The target is a PadR family transcriptional regulator from a Gemmatimonadota bacterium.

Target sequence: MPRPSDPRTPPLRPPVFHILLALAGQDLHGLGIADEVEKASGGALELGPATLYRSLAELSDHGLVTVLPKGPPGADPRRKYYRITEPGRELVTTEATRLAGVLEVARARSVLPRGT

Starting binder sequence: SNEDLDEALEAIEEAISEGAPIEELKEKAIEVADLMPPNKELEEAWWFLAFLVDDYSEEKVLSPEQTERLMDAAMDLMEEFEKYLEELNQ

This is the structural model for those sequences.
Amino acid sequence: MPRPSDPRTPPLRPPVFHILLALAGQDLHGLGIADEVEKASGGALELGPATLYRSLAELSDHGLVTVLPKGPPGADPRRKYYRITEPGRELVTTEATRLAGVLEVARARSVLPRGT
Amino acid sequence: SNEDLDEALEAIEEAISEGAPIEELKEKAIEVADLMPPNKELEEAWWFLAFLVDDYSEEKVLSPEQTERLMDAAMDLMEEFEKYLEELNQ
């Protein structure tokens, strides 16, 4: 059964989840988002400019992120900054909650090591 | 490849100079991004070009000033690519 990819439909695609997660912490420009996604994923997800640009355009079209008219004070004026919207924040929170539940199953089945 | 990237850069430069529609410039910018090696300076120059393309996305016809800014951004990106190639050749 084919389904169109809607960025809002769980489970979120990894670029969608990680971009929103990065922006939930702070407003960022393109390279800053890529850096935060790489760090948060432990290097597992490296978003190149084309993938990131397409993903940001898609997220913006669905009202999940917005482009700031100006960067923060002192920011390079050649940089475009993005901000997560309230719907974007709700979406990433819902997905993070879903993933937390999956991790509890993994702990219960001893797939995930005990760690703190 | 570097040859493919060189061709893509020439194509967007030519499209800008010929007054191509902004939608075509956006597609060509994405093609450049798909071909770029991981390099911070190239990526910064590319993001600035992409910013201008997005900033002008509602324009039916670009002004001479807008065209000049796009050309300057494309030339800066080509210059960063030449620097990257020089570093590879040592």
């Amino acid at each position: 059964m084919p389904r169109p990819s809607d960025p809002r439909t769980p489970p979120l695609r990894p670029p969608v989840f990680h971009i929103l997660l990065a922006l939930a912490g702070q407003d960022l420009h393109g390279l800053g988002i890529a850096d935060e996604v790489e760090k948060a994923s432990g290097g597992a997800l490296e978003l190149g400019p084309a993938t990131l640009y397409r993903s940001l355009a898609e997220l913006s079209d669905h009202g999940l992120v917005t482009v700031l008219p100006k960067g923060p004070p002192g920011a390079d004026p050649r940089r475009k900054y993005y901000r997560i919207t309230e719907p974007g924040r709700e979406l990433v929170t819902t997905e993070a909650t879903r993933l937390a539940g999956v991790l509890e199953v993994a702990r219960a089945r001893s797939v995930l090591p005990r760690g703190t | 490849s570097n040859e493919d990237l060189d061709e893509a850069l020439e194509a967007i430069e030519e499209a800008i100079s010929e007054g191509a529609p902004i939608e075509e410039l956006k597609e060509k910018a994405i093609e450049v991004a798909d071909l770029m090696p991981p390099n911070k300076e190239l990526e910064e120059a590319w993001w600035f070009l992409a910013f201008l393309v997005d900033d002008y996305s509602e324009e039916k016809v670009l002004s001479p000033e807008q065209t000049e800014r796009l050309m300057d951004a494309a030339m800066d990106l080509m210059e960063e690519f030449e620097k990257y190639l020089e570093e590879l050749n040592q």

Every structure and every change in binding described here comes from prediction, not measurement.

Round 1 makes four mutations in the starting binder, our first template: Ile30Tyr, Lys40Ser, Ala50Glu and Phe51Met. Binder residues Ile30 and Ala50 rest against the target's Tyr53, while Lys40 grazes target Leu31 and Phe51 contacts target Lys80. The predicted effect on affinity is strongly detrimental. No reliable bound structure emerges. Larger side chains may crowd Tyr53, but we cannot single out one mutation.

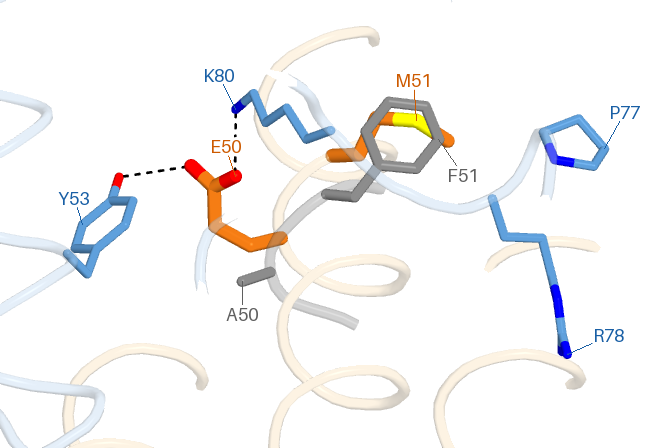
Phe51Met and Ala50Glu near target Tyr53, Arg78 and Lys80, with old side chains in gray, new ones in orange and target residues in blue. Dashes in these pictures mark polar contacts in a single prediction; a bond that most other predictions lack is treated as absent in the text.

Round 2 combines Ala33Val, Trp47Asn, Ala50Leu and Phe51Trp. In the template, Ala33 meets the target's Pro49 and Ala50, and Trp47 covers target Gly30, Pro49, Leu52 and Tyr53. The binder's own Ala50 touches target Tyr53, and Phe51 touches target Lys80. In the prediction, this variant looks like a far worse binder than the template. Its placement is uncertain. Removing a broad aromatic surface while enlarging the other side chains plausibly spoils the fit.

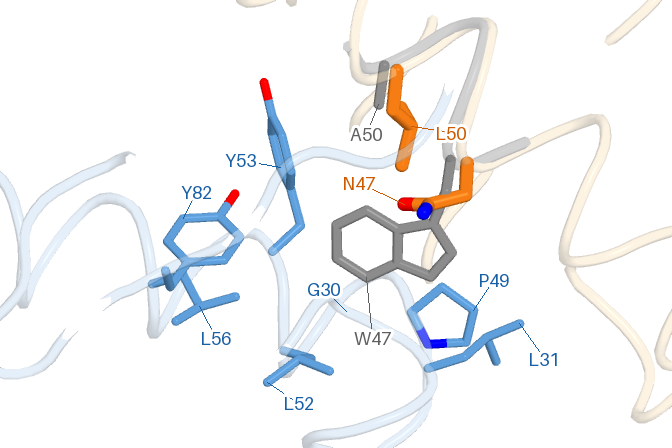
Trp47Asn and Ala50Leu, overlaid on the template's pose, near target Gly30, Pro49, Leu52 and Tyr53.

Round 3 tests Lys40Arg on the binder's third helix, where the lysine only brushes target Leu31. This mutation is predicted to favor binding to the target. The arginine forms a salt bridge with target Asp35. Both side chains are positive, but arginine reaches farther and its guanidinium group pairs well with a carboxylate, which probably explains the gain. This variant becomes the template.

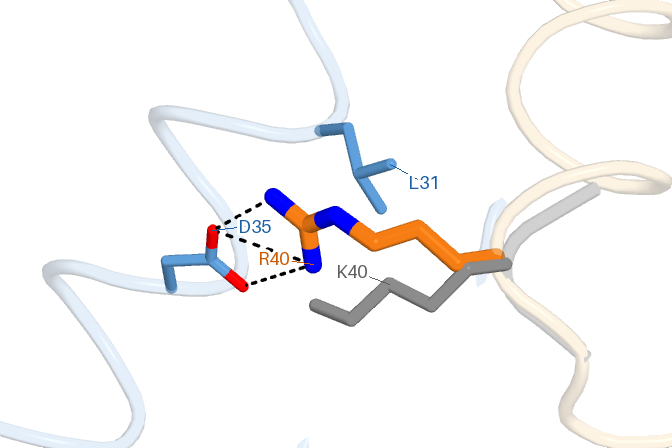
Lys40Arg beside target Leu31 and Asp35.

Round 4 tries Trp47Phe, also on the third helix, replacing the ring system that spans target Gly30, Pro49, Leu52 and Tyr53. With this mutation, the target is expected to find the binder a looser partner. Phenylalanine touches target Leu31, Pro49 and Leu52 but misses Gly30 and Tyr53, and binder Lys26 also loses Tyr53. A single ring seems too small to cover this largely nonpolar patch, so Trp47 stays.

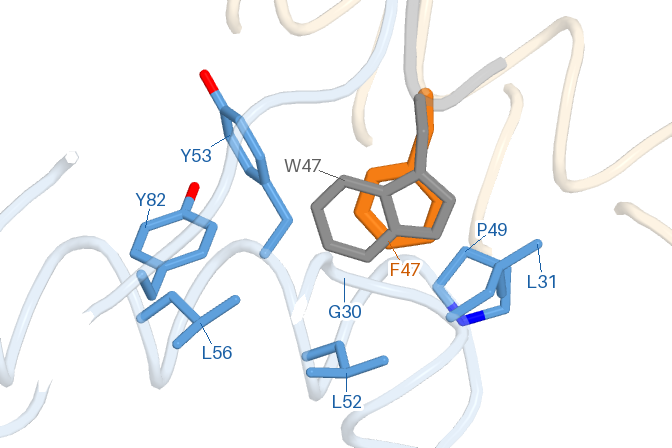
Trp47Phe among target Gly30, Leu31, Pro49, Leu52 and Tyr53.

Round 5 brings together Asp34Leu, Phe48Leu, Phe51Gln and Asp54Ser. The binder's Asp34 forms a salt bridge with target Arg54, Phe48 and Phe51 lean on target Arg78 and Lys80 respectively, and Asp54 hydrogen-bonds to target Tyr53. After these mutations, the model suggests, the binder likely binds much more loosely. The complex cannot be modelled with confidence. Losing acids and aromatic rings that face a basic surface could account for this, though their separate costs are unknown.

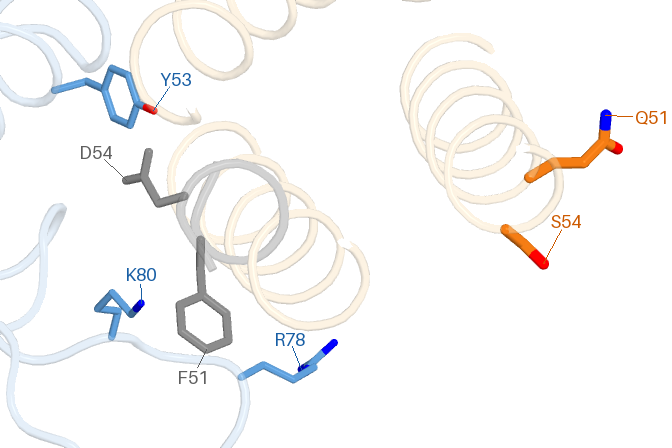
Phe51Gln and Asp54Ser, overlaid on the template's pose, near target Tyr53, Arg78 and Lys80.

Round 6 introduces Glu44Tyr on the third helix. The glutamate lies against target Leu31 and makes a salt bridge with target Arg79. The computed effect on affinity is detrimental. Tyrosine still touches both residues but has no negative charge to offer the arginine. Packing alone apparently does not replace the ion pair, and the template is unchanged.

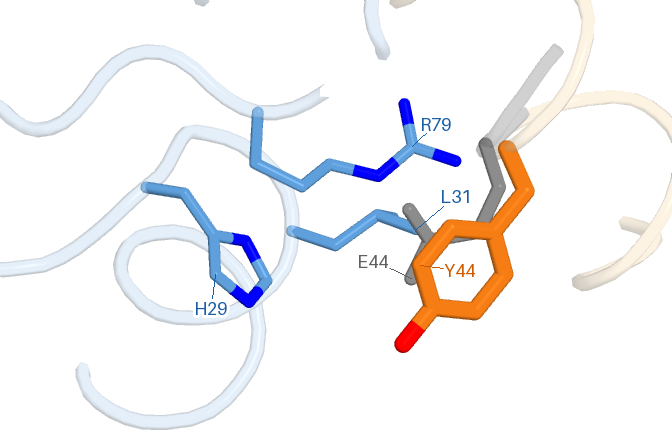
Glu44Tyr with target His29, Leu31 and Arg79.

Round 7 stays at this position with Glu44Phe, again replacing the partner of target Leu31 and Arg79. The Glu44Phe variant looks, by prediction, like a worse binder than the template. The ring leaves Leu31 and settles against the target loop at Asp76, Arg78 and Arg79. The two aromatic residues pack differently, yet both give up the salt bridge, which points to charge as the thing that matters here.

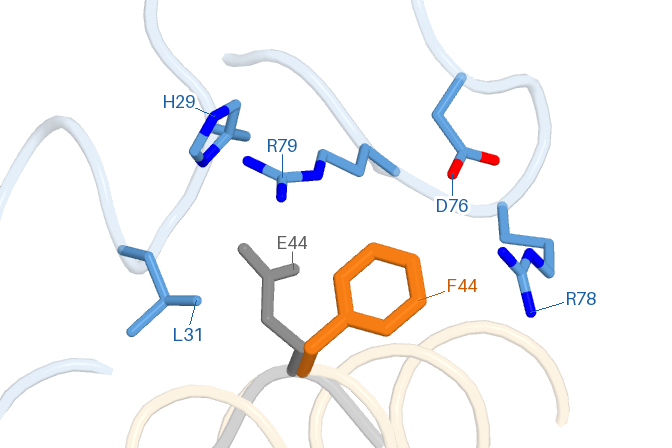
Glu44Phe with target Leu31, Asp76, Arg78 and Arg79.

Round 8 applies Lys26Ala, Glu44Gln, Trp47Leu and Phe48Glu. In the template, Lys26 lies on target Tyr53, Glu44 pairs with target Arg79, Trp47 covers the patch around target Pro49, and Phe48 meets target Arg78. Together these mutations are predicted to strongly disfavor binding.

Ala26 has no lasting contact, Gln44 touches target Leu31 and Arg79 without a salt bridge, Leu47 reaches only Leu31, and Glu48 hardly meets Arg78. Binder Asp34 also loses its bridge to target Arg54. Fresh contacts from binder Trp46 and Phe51 do not appear to compensate. Rounds 4, 6 and 7 make positions 44 and 47 reasonable suspects, although this variant isolates neither.

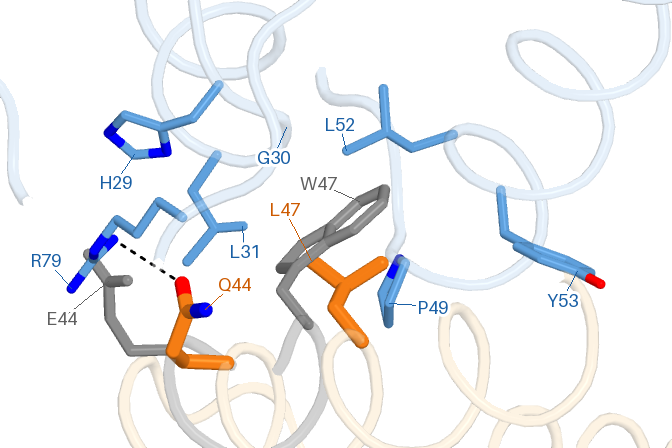
Trp47Leu and Glu44Gln near target Leu31, Pro49, Tyr53 and Arg79.

Round 9 makes the single mutation Trp46Glu. This third-helix tryptophan sits against target Pro49 and Tyr53. If glutamate is put here, the target is predicted to find the binder a much looser partner. No dependable pose is found. Proline and tyrosine rings pack well against an indole, whereas a carboxylate is costly to shield from water, so Trp46 probably serves as an anchor.

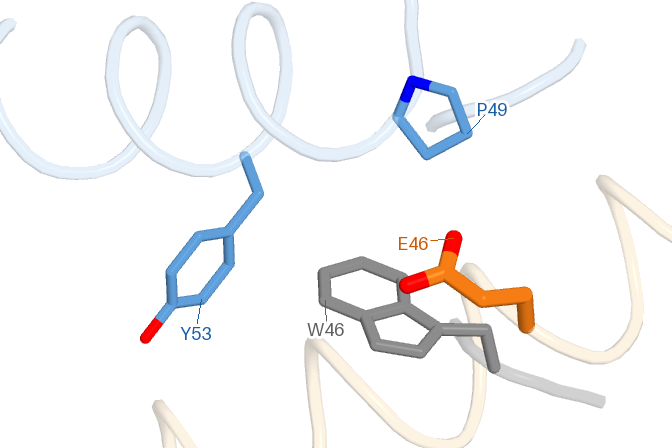
Trp46Glu beside target Pro49 and Tyr53.

Round 10 reverses a charge on the third helix with Glu43Arg, where the glutamate contacts target Leu31 and Pro49. After Glu43Arg, the binder is expected to bind more loosely. Arginine touches the same residues, so the contacts do not explain the loss. Its greater length or its positive charge may be unwelcome, and we keep the template.

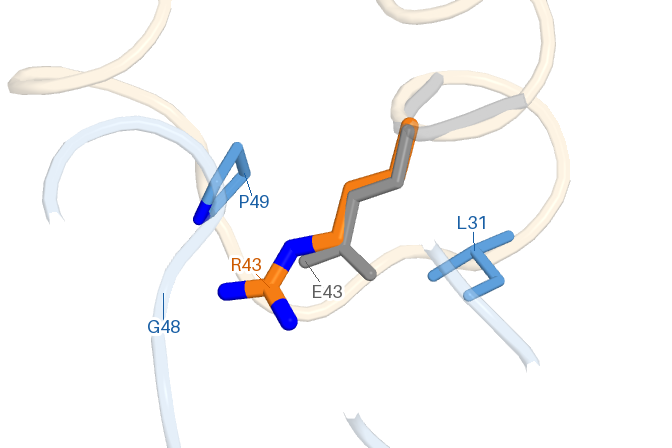
Glu43Arg near target Leu31, Gly48 and Pro49.

Round 11 moves to the second helix with Lys26Tyr, replacing a lysine that rests on target Tyr53. The modelled effect on affinity is strongly detrimental. Tyr26 keeps that contact, and new ones appear: binder Ile30 reaches target Arg54, the backbone of binder Ala50 hydrogen-bonds to Tyr53, and binder Asp55 pairs with target Lys80. Nothing here accounts for the drop. Note that additional contacts need not mean a better design.

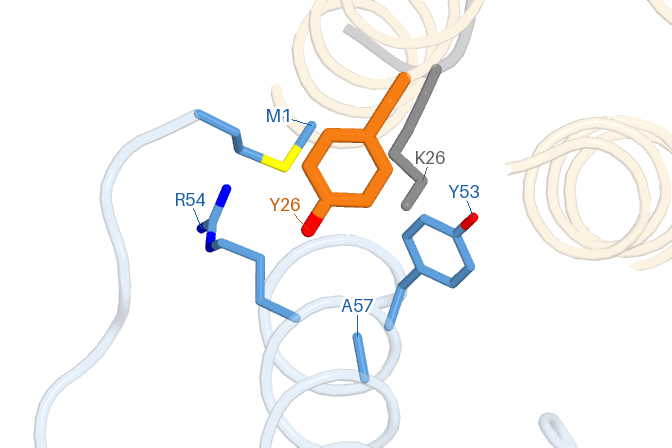
Lys26Tyr near target Tyr53, Arg54 and Ala57.

Round 12 tests Glu43Asp, shortening the acid that touches target Leu31 and Pro49 by one methylene. The Glu43Asp variant looks like a better binder than the template in the prediction. Aspartate retains both contacts, and binder Phe51 now meets target Arg79. A compact acid may let the helix seat better, a reading consistent with the result for long, positive arginine. We carry Asp43 forward, alongside Arg40, in a new template.

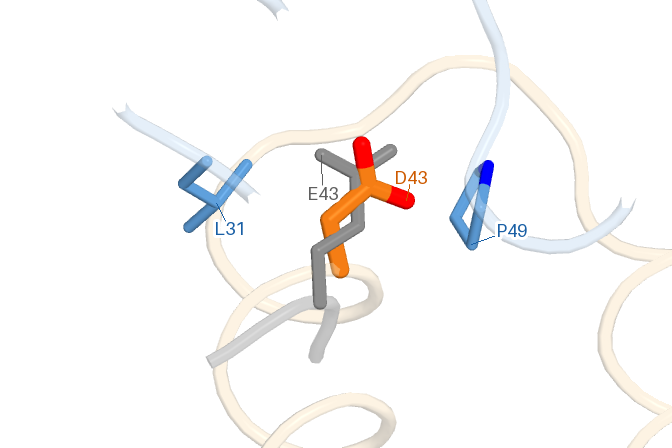
Glu43Asp beside target Leu31 and Pro49.

Round 13 examines Asp54Met, farther along the third helix. In the current template, this aspartate packs against and hydrogen-bonds to target Tyr53, and forms a salt bridge with target Lys80. Asp54Met is computed to strongly disfavor binding. Methionine keeps the packing but neither polar interaction. Binder Asp55 takes up Lys80, while binder Trp47 loses target Pro49. The position seems to need its carboxylate, and a neighboring acid is apparently no substitute.

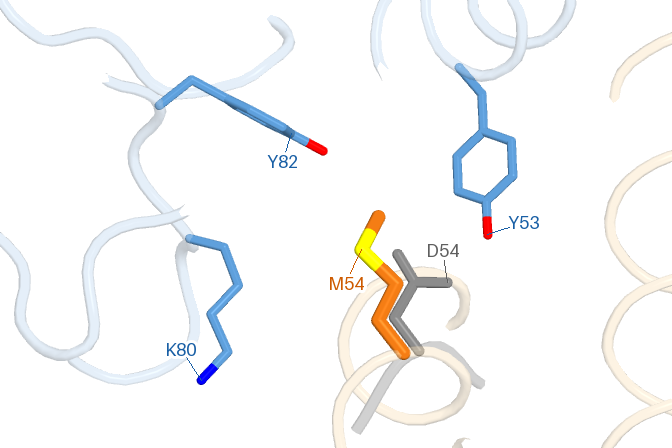
Asp54Met with target Tyr53, Lys80 and Tyr82.

Round 14 tries Asp43Ser, replacing the aspartate that lies against target Leu31 and Pro49. With serine here, the target is expected to find the binder a looser partner. Serine scarcely reaches either residue. Shortening therefore seems to have a limit, though the lost charge may also matter. Aspartate, the best residue tried here, remains.

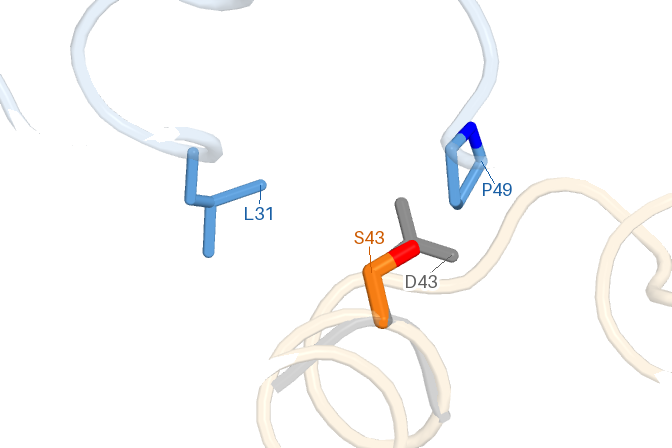
Asp43Ser beside target Leu31 and Pro49.

Round 15 adds a hydroxyl on the third helix with Phe51Tyr. The phenylalanine now lies against target Arg78 and Arg79. After Phe51Tyr, the binder is predicted to bind about as before. Tyrosine keeps Arg78, loses Arg79 and makes no hydrogen bond to the target. Either ring seems acceptable against this loop, and the template retains Phe51.

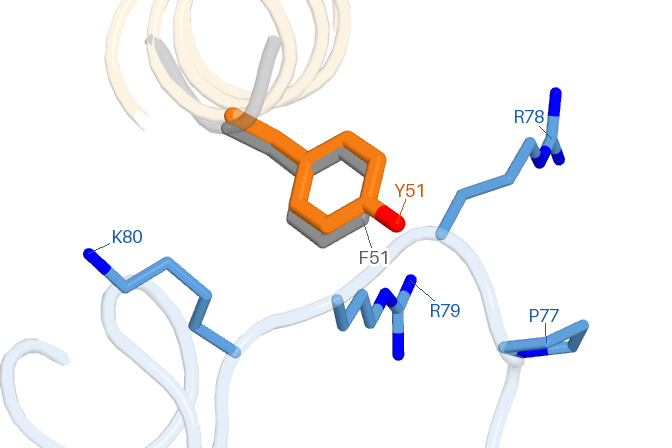
Phe51Tyr along target Pro77, Arg78, Arg79 and Lys80.

Round 16 combines Ile30Met, Ala33Phe, Glu44Arg and Phe51Tyr. Beforehand, Ile30 touches target Tyr53, Ala33 touches target Pro49 and Ala50, Glu44 pairs with target Arg79, and Phe51 lies on target Arg78 and Arg79. The predicted effect on affinity is strongly detrimental.

The binder adopts a different pose. Met30 occupies much of the patch that Trp47 covered, including target Pro49, Leu52 and Tyr53. Phe33 meets Tyr53, Arg44 has no stable partner, and Tyr51 hydrogen-bonds to target Arg54. Bulk at position 33 and a positive charge facing Arg79 could each upset the original arrangement, but we cannot separate them.

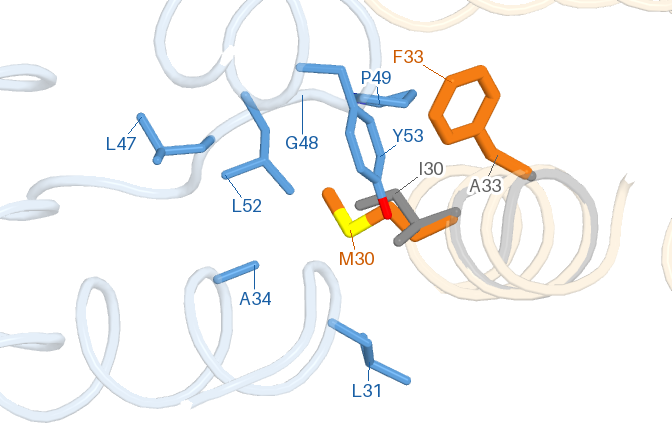
Ile30Met and Ala33Phe near target Leu31, Pro49, Leu52 and Tyr53, with the old binder overlaid on the new pose.

Round 17 combines Ile30Leu, Ala33Gly, Pro38Gly and Phe51Tyr. In the template, Ile30 contacts target Tyr53, Ala33 contacts target Pro49 and Ala50, Pro38 sits in a loop with no persistent target contact, and Phe51 contacts target Arg78 and Arg79. This variant looks like a better binder than the template, as modelled, and replaces it.

Leu30 spreads across target Ala50, Tyr53 and Arg54. Gly33 only skims the target, and Gly38 stays clear of it. Tyr51 hydrogen-bonds to the backbone of target Gly30 and packs against target Arg79 and Lys80. Binder Met36, Trp46 and Phe48 pick up target Pro49, Ala50 and Asp76 respectively, while binder Asp54 loses its bridge to Lys80. Since Phe51Tyr alone makes little difference, the other mutations may help directly or by bringing its hydroxyl into position. The gain belongs to the set.

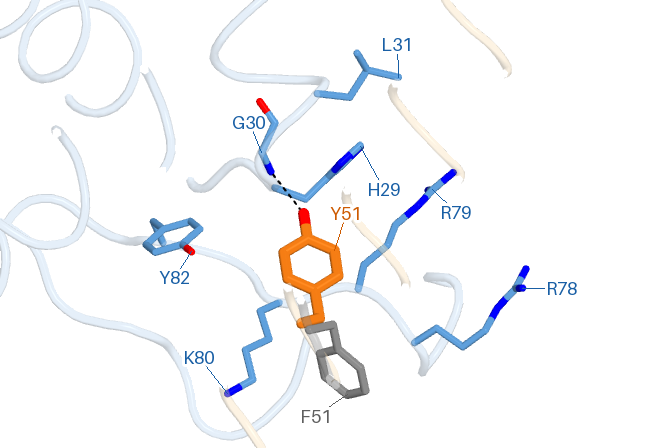
Phe51Tyr among target Gly30, Arg78, Arg79 and Lys80.

The design from round 17 is the best overall, carrying Ile30Leu, Ala33Gly, Pro38Gly, Lys40Arg, Glu43Asp and Phe51Tyr. It is predicted to bind far better than the starting binder, with a confidently modelled interface.

Final binder sequence: SNEDLDEALEAIEEAISEGAPIEELKEKALEVGDLMPGNRELDEAWWFLAYLVDDYSEEKVLSPEQTERLMDAAMDLMEEFEKYLEELNQ

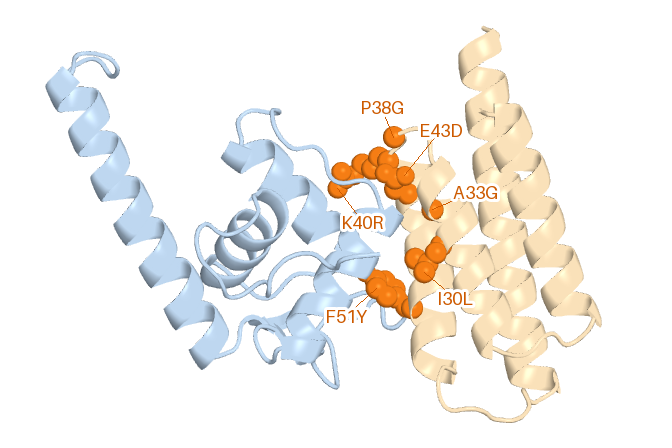
The final complex, with the target in pale blue, the binder in pale orange and side chains that differ from the start as orange spheres.

For this target, the predictions favor tryptophans at binder positions 46 and 47, covering the surface around target Pro49, Leu52 and Tyr53. Around that core they favor well-placed charges: binder Arg40 for target Asp35, binder Glu44 for target Arg79, and binder Asp54 for the hydrogen bond to target Tyr53. Position 43 does best with a short acid, and position 26 prefers lysine to tyrosine.

Other features have support only from combined mutations. These are binder Asp34 opposite target Arg54, binder Phe48 against target Arg78, a small residue at binder position 50, and the grouping of Leu30, Gly33 and Gly38 with Tyr51. On its own, position 51 accepts phenylalanine or tyrosine.

The predictions argue against shrinking or charging the tryptophan core, trading the acids at 44 and 54 for aromatic or nonpolar side chains, and placing arginine or serine at 43. More tentatively, they also discourage added bulk at binder positions 33 and 50, where the two proteins come close together.